Antibody substitutions against an actinomycete helix-turn-helix protein

The antibody Fv studied here covers a largely helical surface on a helix-turn-helix domain-containing protein from Actinomycetes. Aromatic and aliphatic side chains lie among charged ones on these helices, and neighbouring loops complete the site. All structures and outcomes are computed, not measured: each effect comes from comparing how a model rates the predicted interfaces.

Target sequence: MEDYTDDKWITRQELADRYGVPVKTPAEWASKGTGPRYAKFGRHVRYRLSDVIDWERKQFAHDKRDTA

Starting design: VH: QVQLQESGPGLVKPSQTLSLTCSFSGFSLSDEENAVGWIRQPSGKGLEWLAHIYSKDDKTYNPSLKSRLTISKDTSKNQVSLKITSVTAADTAVYFCAHLHFYVNLFGYWGQGTLVTVSS VL: DIQMTQSTSSLSASVGDRVTITCRASQSIYDVLNWYQQKPGKAVKLLIYYTSDLASGVPSRFSGSGSGTDYTLTISSLQQEDFATYFCQQTYTSPRTFGQGTKLEIK

Computed backbone of the complex, before any changes:
């Protein structure tokens, strides 16, 4: 069962802060279609934290395979 | 395999600048997924993150110490340096460098640490 | 800043015991919680990330659980090599903060 409290939503700035990069970095990911999924609420971009974590896990798993 | 080694002065006098170097192997800061961070542990206390630097030279500092910290890298030498200015006894700690995987935000591999004592 | 509290600073146990170490966050961290193992004279080792994912090479006797503000590390059958200090860390938001550590000692 989905739990809406597991679906914390963060802004693009909060996503950038998570990695310690400028907000233009995740904006570039979004433009190229390479970053985590996001949604638009009017003109505001929001990321579901569970989608961010899933995307991060895929990056980590890919990195392990490349080094093996 | 990933390995990191800290080197530092051991003993530093108050008000001087503490300089630390992290030498690493098994990864390169030319690869965008890699970063190196510094963490310290004062005697009998917990861990305190200080700073990290990414392959693209983006830097992040602990806000409580930001005015005294400078992190830099030399990608060709596989080295990262940290300077702490105007040291006091409160800066006495074991200093660790660690590999940070940029996308998952994890300190996966750490050095053994180097003790720095600030004393007259 | 999110404060991480490990209420037990030292814990004594015997080989073969089941051991649980706890960690509490000052606010919800949405399962973005890591565990590290520190032994004197050795590099700190990542054990668990995202609350329950085992890092490469970590024995299956280690497990993690929790949600919201309350998290635990469990060692199901303690081995001689598991005597160490254990730290939790949140990486939900900056600055990344650690618990004070729990030292696991042989009895």
């Amino acid at each position: 069962m989905e739990d809406y409290t597991d679906d914390k939503w963060i802004t693009r700035q909060e996503l950038a802060d998570r990695y310690g990069v400028p907000v233009k970095t995740p904006a570039e990911w979004a433009s190229k279609g390479t970053g985590p999924r996001y949604a638009k609420f009017g003109r505001h971009v929001r990321y579901r934290l569970s989608d961010v974590i899933d995307w991060e896990r895929k990056q980590f798993a890919h990195d392990k395979r490349d080094t093996a | 395999q990933v390995q990191l080694q800290e080197s530092g002065p051991g003993l530093v006098k108050p008000s001087q600048t503490l300089s630390l170097t992290c030498s690493f192997s098994g990864f390169s800061l030319s690869d965008e997924e890699n970063a190196v961070g510094w963490i310290r542990q004062p005697s009998g206390k917990g861990l305190e993150w200080l700073a990290h630097i990414y392959s693209k030279d983006d830097k992040t500092y602990n806000p409580s110490l930001k005015s005294r910290l400078t992190i830099s890298k030399d990608t060709s030498k596989n080295q990262v340096s940290l300077k702490i200015t105007s040291v006091t006894a409160a800066d006495t700690a074991v200093y660790f460098c660690a590999h940070l995987h940029f996308y998952v935000n994890l300190f996966g591999y750490w050095g053994q640490g180097t003790l720095v004592t600030v004393s007259s | 800043d999110i404060q991480m509290t490990q209420s037990t600073s030292s814990l004594s146990a015997s080989v073969g015991d089941r051991v649980t170490i706890t960690c509490r966050a000052s606010q919800s961290i949405y399962d973005v919680l890591n565990w590290y193992q520190q032994k004197p004279g050795k590099a700190v080792k990542l054990l668990i990330y995202y609350t329950s994912d085992l890092a490469s090479g970590v024995p299956s006797r280690f497990s993690g659980s929790g949600s919201g503000t309350d998290y635990t590390l469990t060692i199901s059958s303690l081995q001689q090599e598991d005597f160490a200090t254990y730290f939790c860390q949140q990486t939900y938001t900056s600055p990344r903060t650690f618990g004070q550590g729990t030292k696991l000692e042989i009895k």

The prefixes H: and L: mark the binder's heavy and light chains, and residues without a prefix belong to the target. Numbering is sequential along each chain. Each mutant is made from, and compared with, the best design so far.

1. What does H:p.Asp58Ile/H:p.Tyr103Leu do to the starting design? Result: The mutant ranks lower and is set aside. In CDR-H3, H:Tyr103 rests against Trp29, Trp55 and Gln59, while H:Asp58 in CDR-H2 only grazes Val21 and Pro22. Leucine may fit the two tryptophans less well, but the mutant cannot be placed reliably on the target, and neither substitution is tested alone.

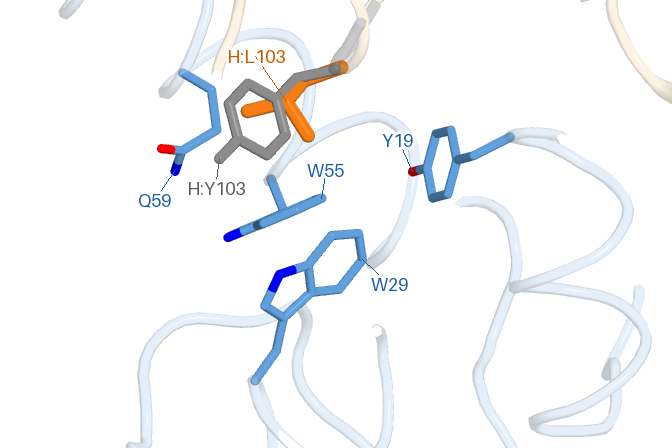
H:p.Tyr103Leu is shown with the old side chain in gray, the new one in orange, and target residues Tyr19, Trp29, Trp55 and Gln59 in blue. Here and below, any dashes link polar atoms that lie close in one sampled model; the text follows the consensus of the predictions, so the two can differ.

2. How does H:p.Glu33Ser/H:p.Tyr54Gly fare? Result: Computed binding goes up, and both substitutions are carried forward. H:Glu33 in CDR-H1 holds a negative charge near Asp63, whereas neutral serine just brushes that residue. Glycine in CDR-H2 gives up the hydrogen bond from H:Tyr54 to the Tyr19 backbone, and H:Phe102 loses contact with Trp29. Relief of charge repulsion may outweigh these losses, though the two substitutions cannot be judged separately.

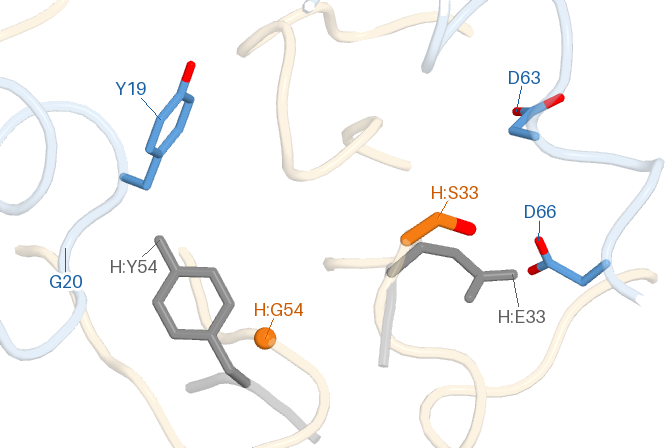
H:p.Glu33Ser/H:p.Tyr54Gly is shown with Tyr19, Gly20, Asp63 and Asp66.

3. What follows from H:p.Leu106Ile in CDR-H3? Result: This mutant is a better predicted binder and becomes the best design so far. The contacts do not explain why. Leucine lies against Phe60, isoleucine has no consistent target partner, and H:Tyr103 also loses its contact with Gln59. Isoleucine branches closer to the backbone, so an effect on loop shape is one possibility.

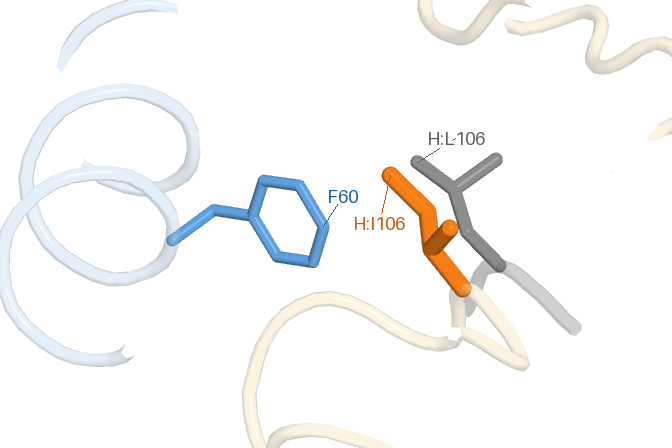
H:p.Leu106Ile is shown with Phe60.

4. What is the effect of H:p.Thr60Trp/H:p.His101Asn/L:p.Tyr30Leu/L:p.Ser56Trp? Result: The mutant underperforms in silico by a wide margin and is dropped. Beforehand, H:His101 meets Gln59 and Asp63, and L:Tyr30 lies against Lys8 and Leu49. H:Thr60 only skims Tyr19 and Gly20, as L:Ser56 does Lys64. Losing two contacting rings or adding two bulky tryptophans could be responsible, but the new complex is too uncertain to tell.

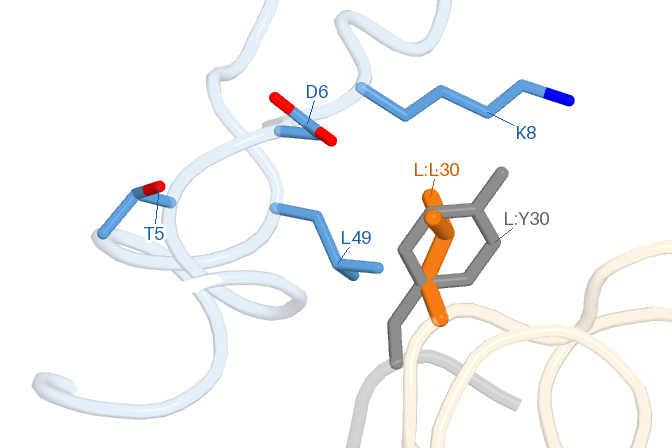
L:p.Tyr30Leu is shown with Thr5, Asp6, Lys8 and Leu49.

5. How does H:p.Tyr103Phe/L:p.Val32Glu compare? Result: It is expected to be a weaker binder and is not kept. Phenylalanine preserves the tyrosine's contacts with Tyr19, Trp29 and Trp55. In CDR-L1, glutamate still touches Ile53 and adds a salt bridge to Arg18, but it also approaches the like-charged Glu56. The backbones of L:Thr91 and L:Tyr92 lose their hydrogen bonds to Arg18, and H:Phe102 leaves Tyr19, so the new bridge may not repay what is disturbed.

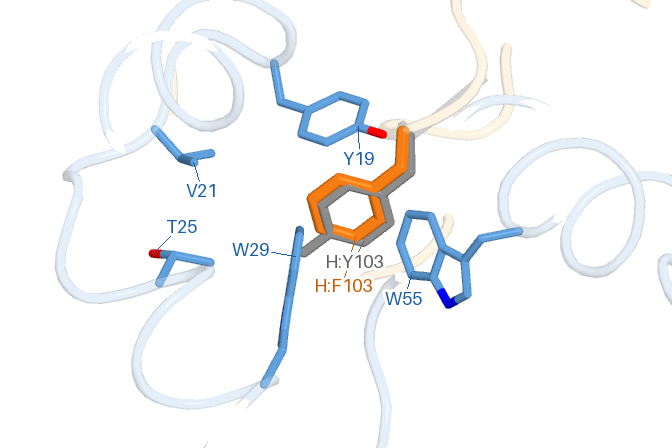
H:p.Tyr103Phe is shown with Tyr19, Val21, Thr25, Trp29 and Trp55.

6. What happens with H:p.Thr60Gln/H:p.His101Ser? Result: Computed binding goes down, so neither substitution stays. Glutamine reaches further than threonine, turning glancing contacts into a hydrogen bond to the Tyr19 backbone and packing against Gly20. Serine touches Phe60 but lacks the histidine's contacts with Gln59 and Asp63, and the L:Thr91 backbone loses its bond to Arg18. A side chain this small may be a poor replacement for the histidine ring.

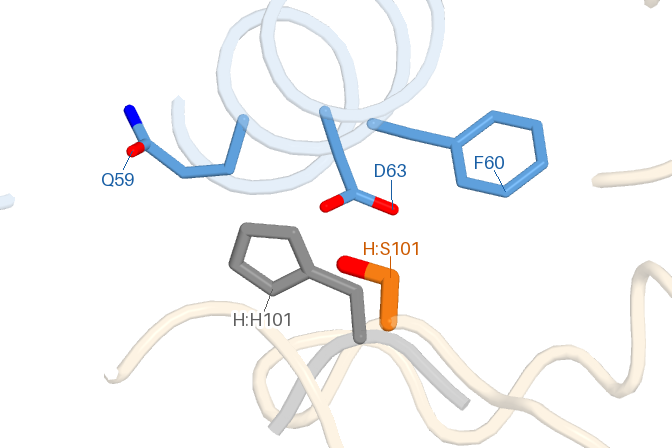
H:p.His101Ser is shown with Gln59, Phe60 and Asp63.

7. Where does H:p.Val104Tyr/L:p.Ser56Ala rank? Result: It ranks far lower and is discarded. H:Val104 in CDR-H3 sits against Glu56 and Phe60, one helical turn apart, while L:Ser56 in CDR-L2 hardly reaches Lys64. Crowding by the much larger tyrosine is a plausible cause, although there is no dependable model of the mutant complex to confirm it.

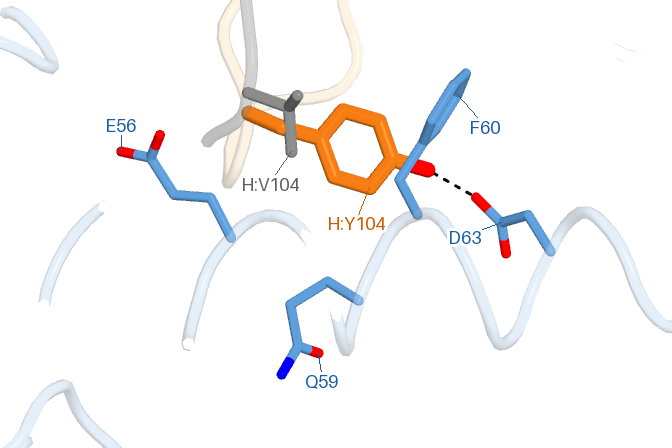
H:p.Val104Tyr is shown with Glu56, Gln59, Phe60 and Asp63.

8. What comes of H:p.Thr60Ala/H:p.Tyr103Pro/L:p.Asp31Lys/L:p.Val32Thr? Result: Computed binding is essentially unchanged, and the best design so far stands. Proline keeps the contacts with Tyr19, Trp29 and Trp55, and threonine, similar in shape to valine, stays on Ile53. Alanine meets Gly20, and lysine just reaches Glu2. Elsewhere, gains and losses may cancel: for example, H:Asn105 gains a hydrogen bond to the Arg18 backbone as L:Arg96 loses one, and L:Tyr30 picks up Thr5 as H:Val104 leaves Phe60.

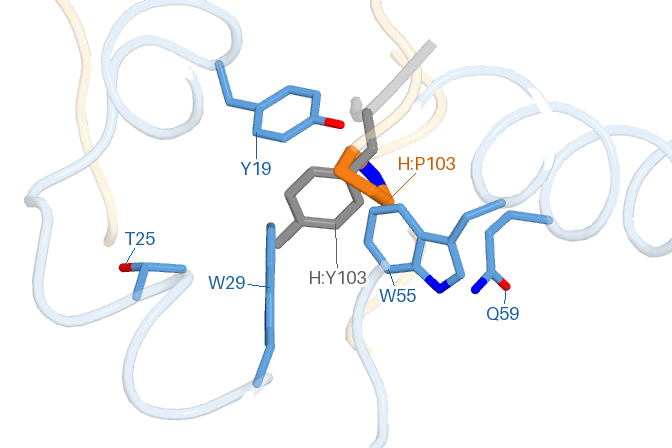
H:p.Tyr103Pro is shown with Tyr19, Thr25, Trp29, Trp55 and Gln59.

9. How does the design respond to L:p.Asp53Arg/L:p.Ser56Gln in CDR-L2? Result: The mutant is a poorer predicted binder and is left behind. L:Asp53 forms a salt bridge with Arg57, and arginine, though still in contact, puts one positive charge beside another. Glutamine trades a faint contact with Lys64 for equally faint ones with Asp66, Thr67 and Ala68, and H:Phe102 loses Tyr19. The charge reversal seems the likelier cause.

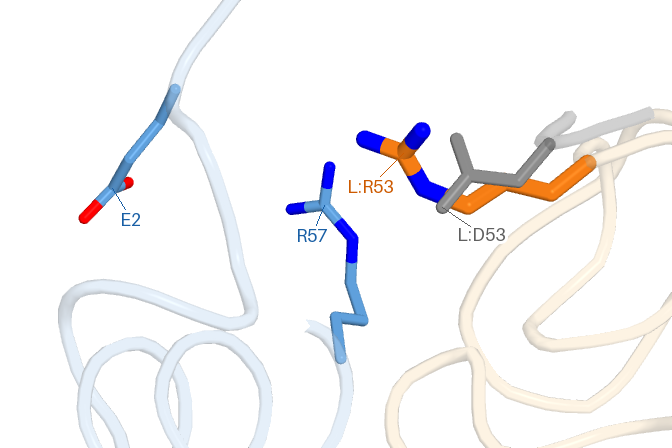
L:p.Asp53Arg is shown with Glu2 and Arg57.

10. What does H:p.Ile106Val/L:p.Val32Asp do? Result: Computed binding goes down sharply, and the pair is not retained. H:Ile106 has no regular target contact at this stage, while L:Val32 makes a hydrophobic contact with Ile53. Aspartate brings a charge to that spot, and valine might alter the support for CDR-H3. The mutant's placement is too uncertain to show which matters.

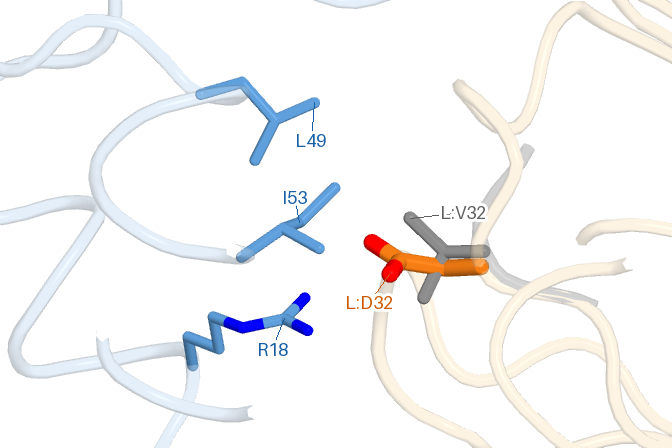
L:p.Val32Asp is overlaid on the earlier design's pose, with Arg18, Leu49 and Ile53.

11. How does H:p.Tyr103Phe/L:p.Asp31Lys/L:p.Val32Asp/L:p.Thr91Gly fare? Result: It outperforms the best design so far in silico, and all four substitutions are carried forward. The binder shifts on the target, and H:Phe103 adds Val21 and Thr25 to the contacts with Tyr19, Trp29 and Trp55. L:Asp32 exchanges packing against Ile53 for a salt bridge with Arg18, despite lying near Glu56. L:Gly91 in CDR-L3 keeps the backbone bond to Arg18, and L:Lys31, like the aspartate before it, has no lasting contact. H:Thr60, H:Asn105 and L:Thr93 gain hydrogen bonds to the backbones of Gly20, Arg18 and Asp17, respectively, while L:Arg96 loses its bond to Arg18 and H:Phe102 leaves Tyr19. Since H:Phe103 and L:Asp32 each appear in an earlier, lower-ranked mutant, the combination seems to matter, perhaps because glycine makes room for the shift.

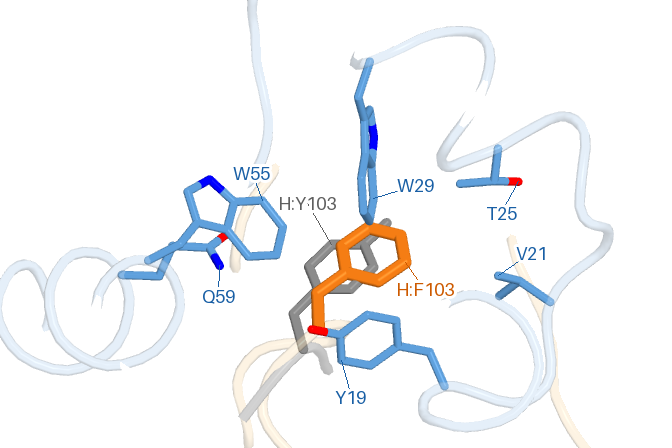
H:p.Tyr103Phe is shown with Tyr19, Val21, Thr25, Trp29, Trp55 and Gln59.

12. What is the effect of H:p.His99Gly/H:p.Ile106Leu/H:p.Tyr109Leu/L:p.Tyr30Asn? Result: A much weaker binder is expected, and the mutant is dropped. H:Tyr109 in CDR-H3 lies against Asp66 and hydrogen-bonds to its backbone, and leucine does neither. Glycine removes the light touch of H:His99 on Asp63, and L:Arg96 loses a bond to the Tyr19 backbone. H:Ile106 now contacts Phe60, as does its replacement, and L:Asn30 keeps Lys8 and Leu49. The lost hydrogen bonds may contribute, but no single substitution can be blamed.

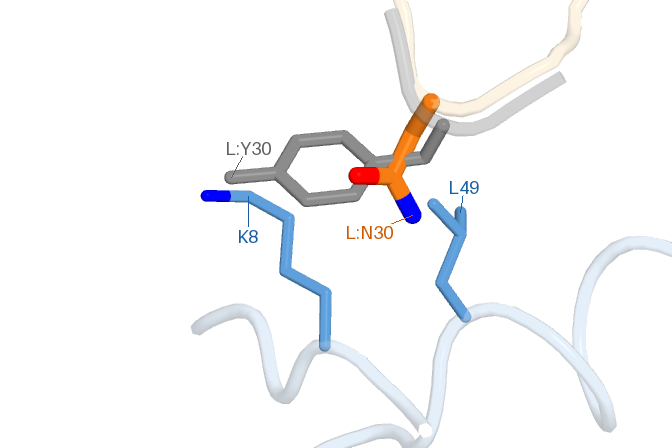
L:p.Tyr30Asn is shown with Lys8 and Leu49.

13. What happens with H:p.Phe102Val in CDR-H3? Result: The mutant ranks lower, so phenylalanine stays. Its ring rests on Val21 in a target loop, whereas valine only brushes Tyr19. The neighbouring H:His101 also stops packing against Asp63. Valine is hydrophobic too, but it appears too short to span the same gap.

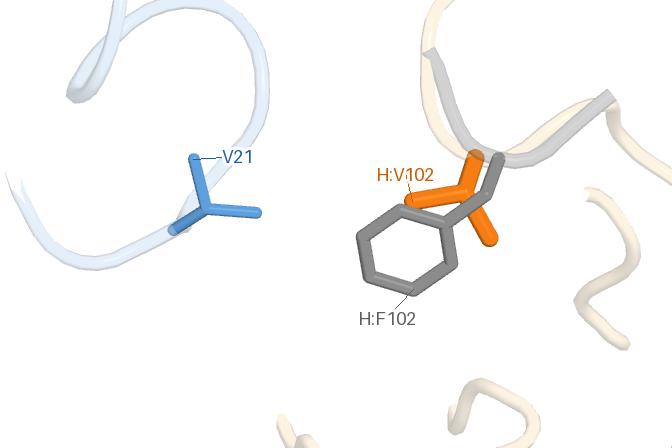
H:p.Phe102Val is shown with Val21.

14. Where does H:p.Phe27Trp/L:p.Thr93Gln rank? Result: It ranks about level and is not adopted. Neither aromatic residue at H:27 in CDR-H1 engages the target consistently. In CDR-L3, glutamine loses the threonine's hydrogen bond to the Asp17 backbone and merely skims Asp17 and Arg18. H:His101 gains a bond to the Gln59 backbone, which may compensate.

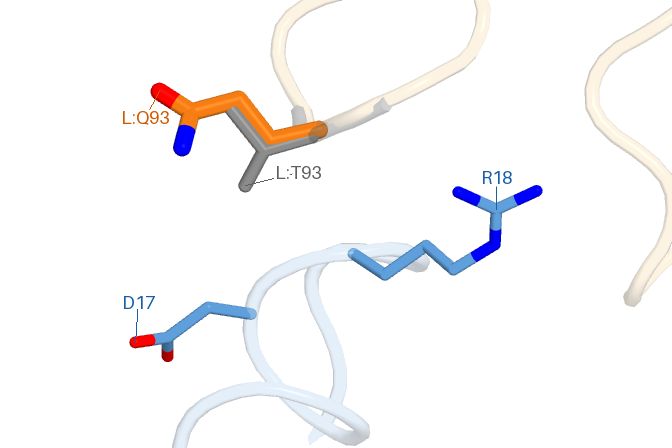
L:p.Thr93Gln is shown with Asp17 and Arg18.

15. What follows from L:p.Tyr50Met in CDR-L2? Result: This is a far poorer predicted binder, and tyrosine is retained. L:Tyr50 lies across Ile53 and Arg57 and hydrogen-bonds to Glu56. Methionine keeps only Ile53, and the backbone bond between L:Ser94 and Asp17 also disappears. This partly hydrophobic, partly charged helix face seems to suit a flat ring with a hydroxyl, and methionine offers neither feature.

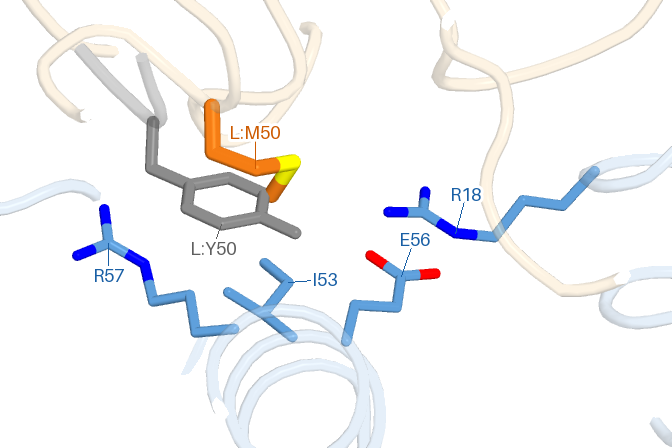
L:p.Tyr50Met is shown with Arg18, Ile53, Glu56 and Arg57.

16. How does H:p.Gly26Asp/H:p.His99Asn/H:p.His101Arg/L:p.Tyr49Phe compare? Result: It underperforms in silico and is set aside. H:His101 touches Gln59, Phe60 and Asp63 and hydrogen-bonds to the last. Arginine bonds to the Gln59 backbone and touches Asp63 without forming a salt bridge. Nearby, H:Phe102 loses Val21 and H:Phe103 loses Trp55, suggesting that the longer side chain may unsettle CDR-H3. The other sites change little: H:Asp26 now grazes Arg65, H:Asn99 still grazes Asp63, and framework residue L:Phe49 stays on Phe60.

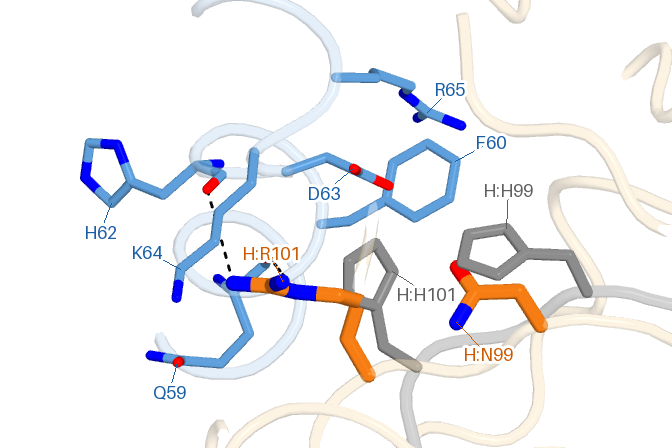
H:p.His99Asn/H:p.His101Arg is shown with Gln59, Phe60, His62, Asp63, Lys64 and Arg65.

17. What does H:p.Phe102Leu do? Result: Computed binding goes down, and the substitution is not kept. Like valine, leucine loses Val21 and makes only slight contact with Tyr19. Hydrogen bonds from H:Thr60 to Gly20, and from L:Thr93 and L:Ser94 to Asp17, vanish as well. The two single substitutions at this position suggest that the ring's reach or shape matters beyond its hydrophobicity.

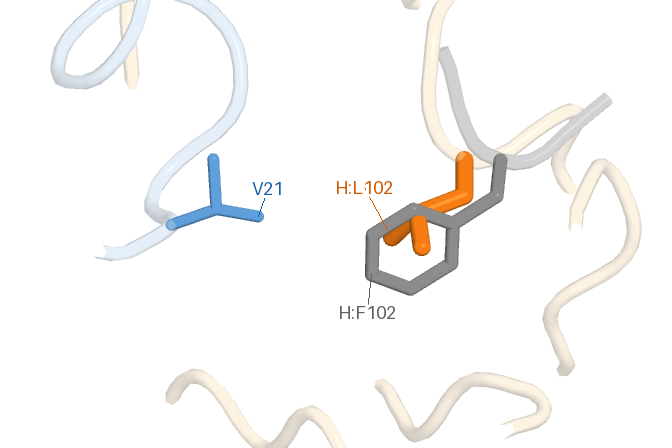
H:p.Phe102Leu is shown with Val21.

18. What comes of H:p.Thr60Ser/H:p.Phe103Pro/H:p.Gly108Asp/L:p.Asp32Val? Result: The mutant is expected to be a weaker binder and is not adopted. Serine loses the hydrogen bond to Gly20. Proline keeps the three aromatic partners and adds Gln59 but gives up Val21 and Thr25, while valine trades the Arg18 salt bridge for contact with Ile53. H:Asp108 reaches Phe60 and forms a salt bridge with Lys64, where glycine had no partner. Such gains apparently fail to offset the losses, which include bonds to the Asp17 and Arg18 backbones.

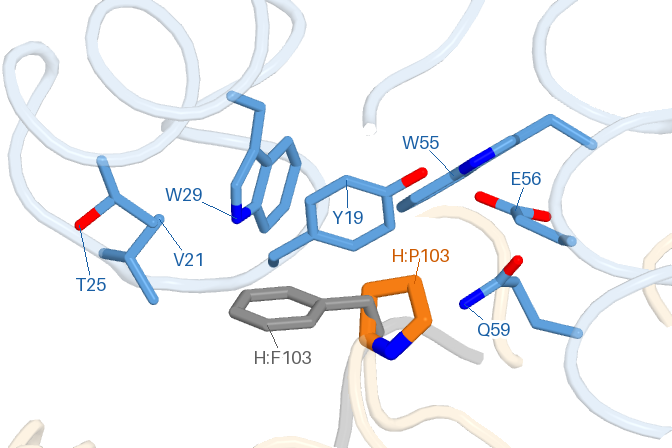
H:p.Phe103Pro is shown with Tyr19, Val21, Thr25, Trp29, Trp55, Glu56 and Gln59.

The best design overall is mutant 11, which differs from the start by H:p.Glu33Ser/H:p.Tyr54Gly/H:p.Tyr103Phe/H:p.Leu106Ile/L:p.Asp31Lys/L:p.Val32Asp/L:p.Thr91Gly. It ranks far higher than the starting design, and its interface is predicted with moderate confidence.

Final design: VH: QVQLQESGPGLVKPSQTLSLTCSFSGFSLSDESNAVGWIRQPSGKGLEWLAHIGSKDDKTYNPSLKSRLTISKDTSKNQVSLKITSVTAADTAVYFCAHLHFFVNIFGYWGQGTLVTVSS VL: DIQMTQSTSSLSASVGDRVTITCRASQSIYKDLNWYQQKPGKAVKLLIYYTSDLASGVPSRFSGSGSGTDYTLTISSLQQEDFATYFCQQGYTSPRTFGQGTKLEIK

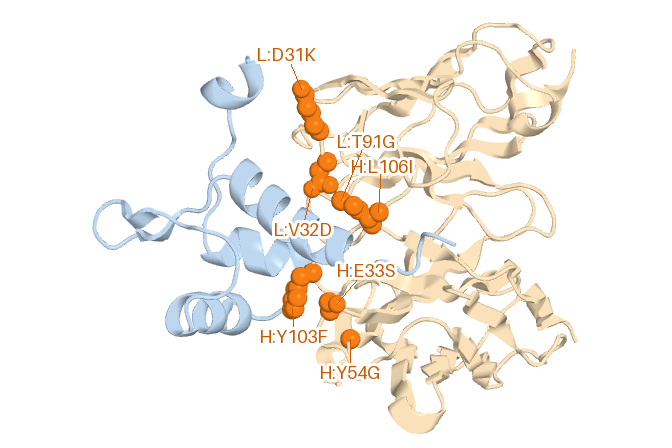
The whole final complex is shown with the target in pale blue, the binder in pale orange, and side chains that differ from the start as orange spheres.

Against this target, the predictions favor a hydrophobic CDR-H3 covering Tyr19, Val21, Trp29, Trp55 and Phe60, with the light chain lying along Ile53, Glu56 and Arg57. Single substitutions give the clearest preferences: phenylalanine over valine or leucine at H:102, isoleucine over leucine at H:106, and tyrosine strongly over methionine at L:50.

The other preferences come from combined substitutions and are less certain. The predictions favor histidine at H:101 beside Asp63, compact valine at H:104, and tyrosine at H:109 to reach Asp66. Phenylalanine at H:103 covers the tryptophan patch broadly, though proline is tolerated in one combination. Charges fare best when they suit their neighbours, with a neutral residue at H:33 near Asp63 and aspartate at L:53 facing Arg57. Aspartate at L:32 pairs with Arg18, but is favored only alongside H:Phe103, L:Lys31 and L:Gly91. H:Thr60, H:Asn105 and CDR-L3 complete the interface with hydrogen bonds to the target backbone from Asp17 to Gly20.

The predictions argue against removing the rings at H:102 and L:50, adding bulk at H:104, placing a positive charge next to Arg57, or gaining a salt bridge at the expense of the hydrogen bonds around Asp17 and Arg18.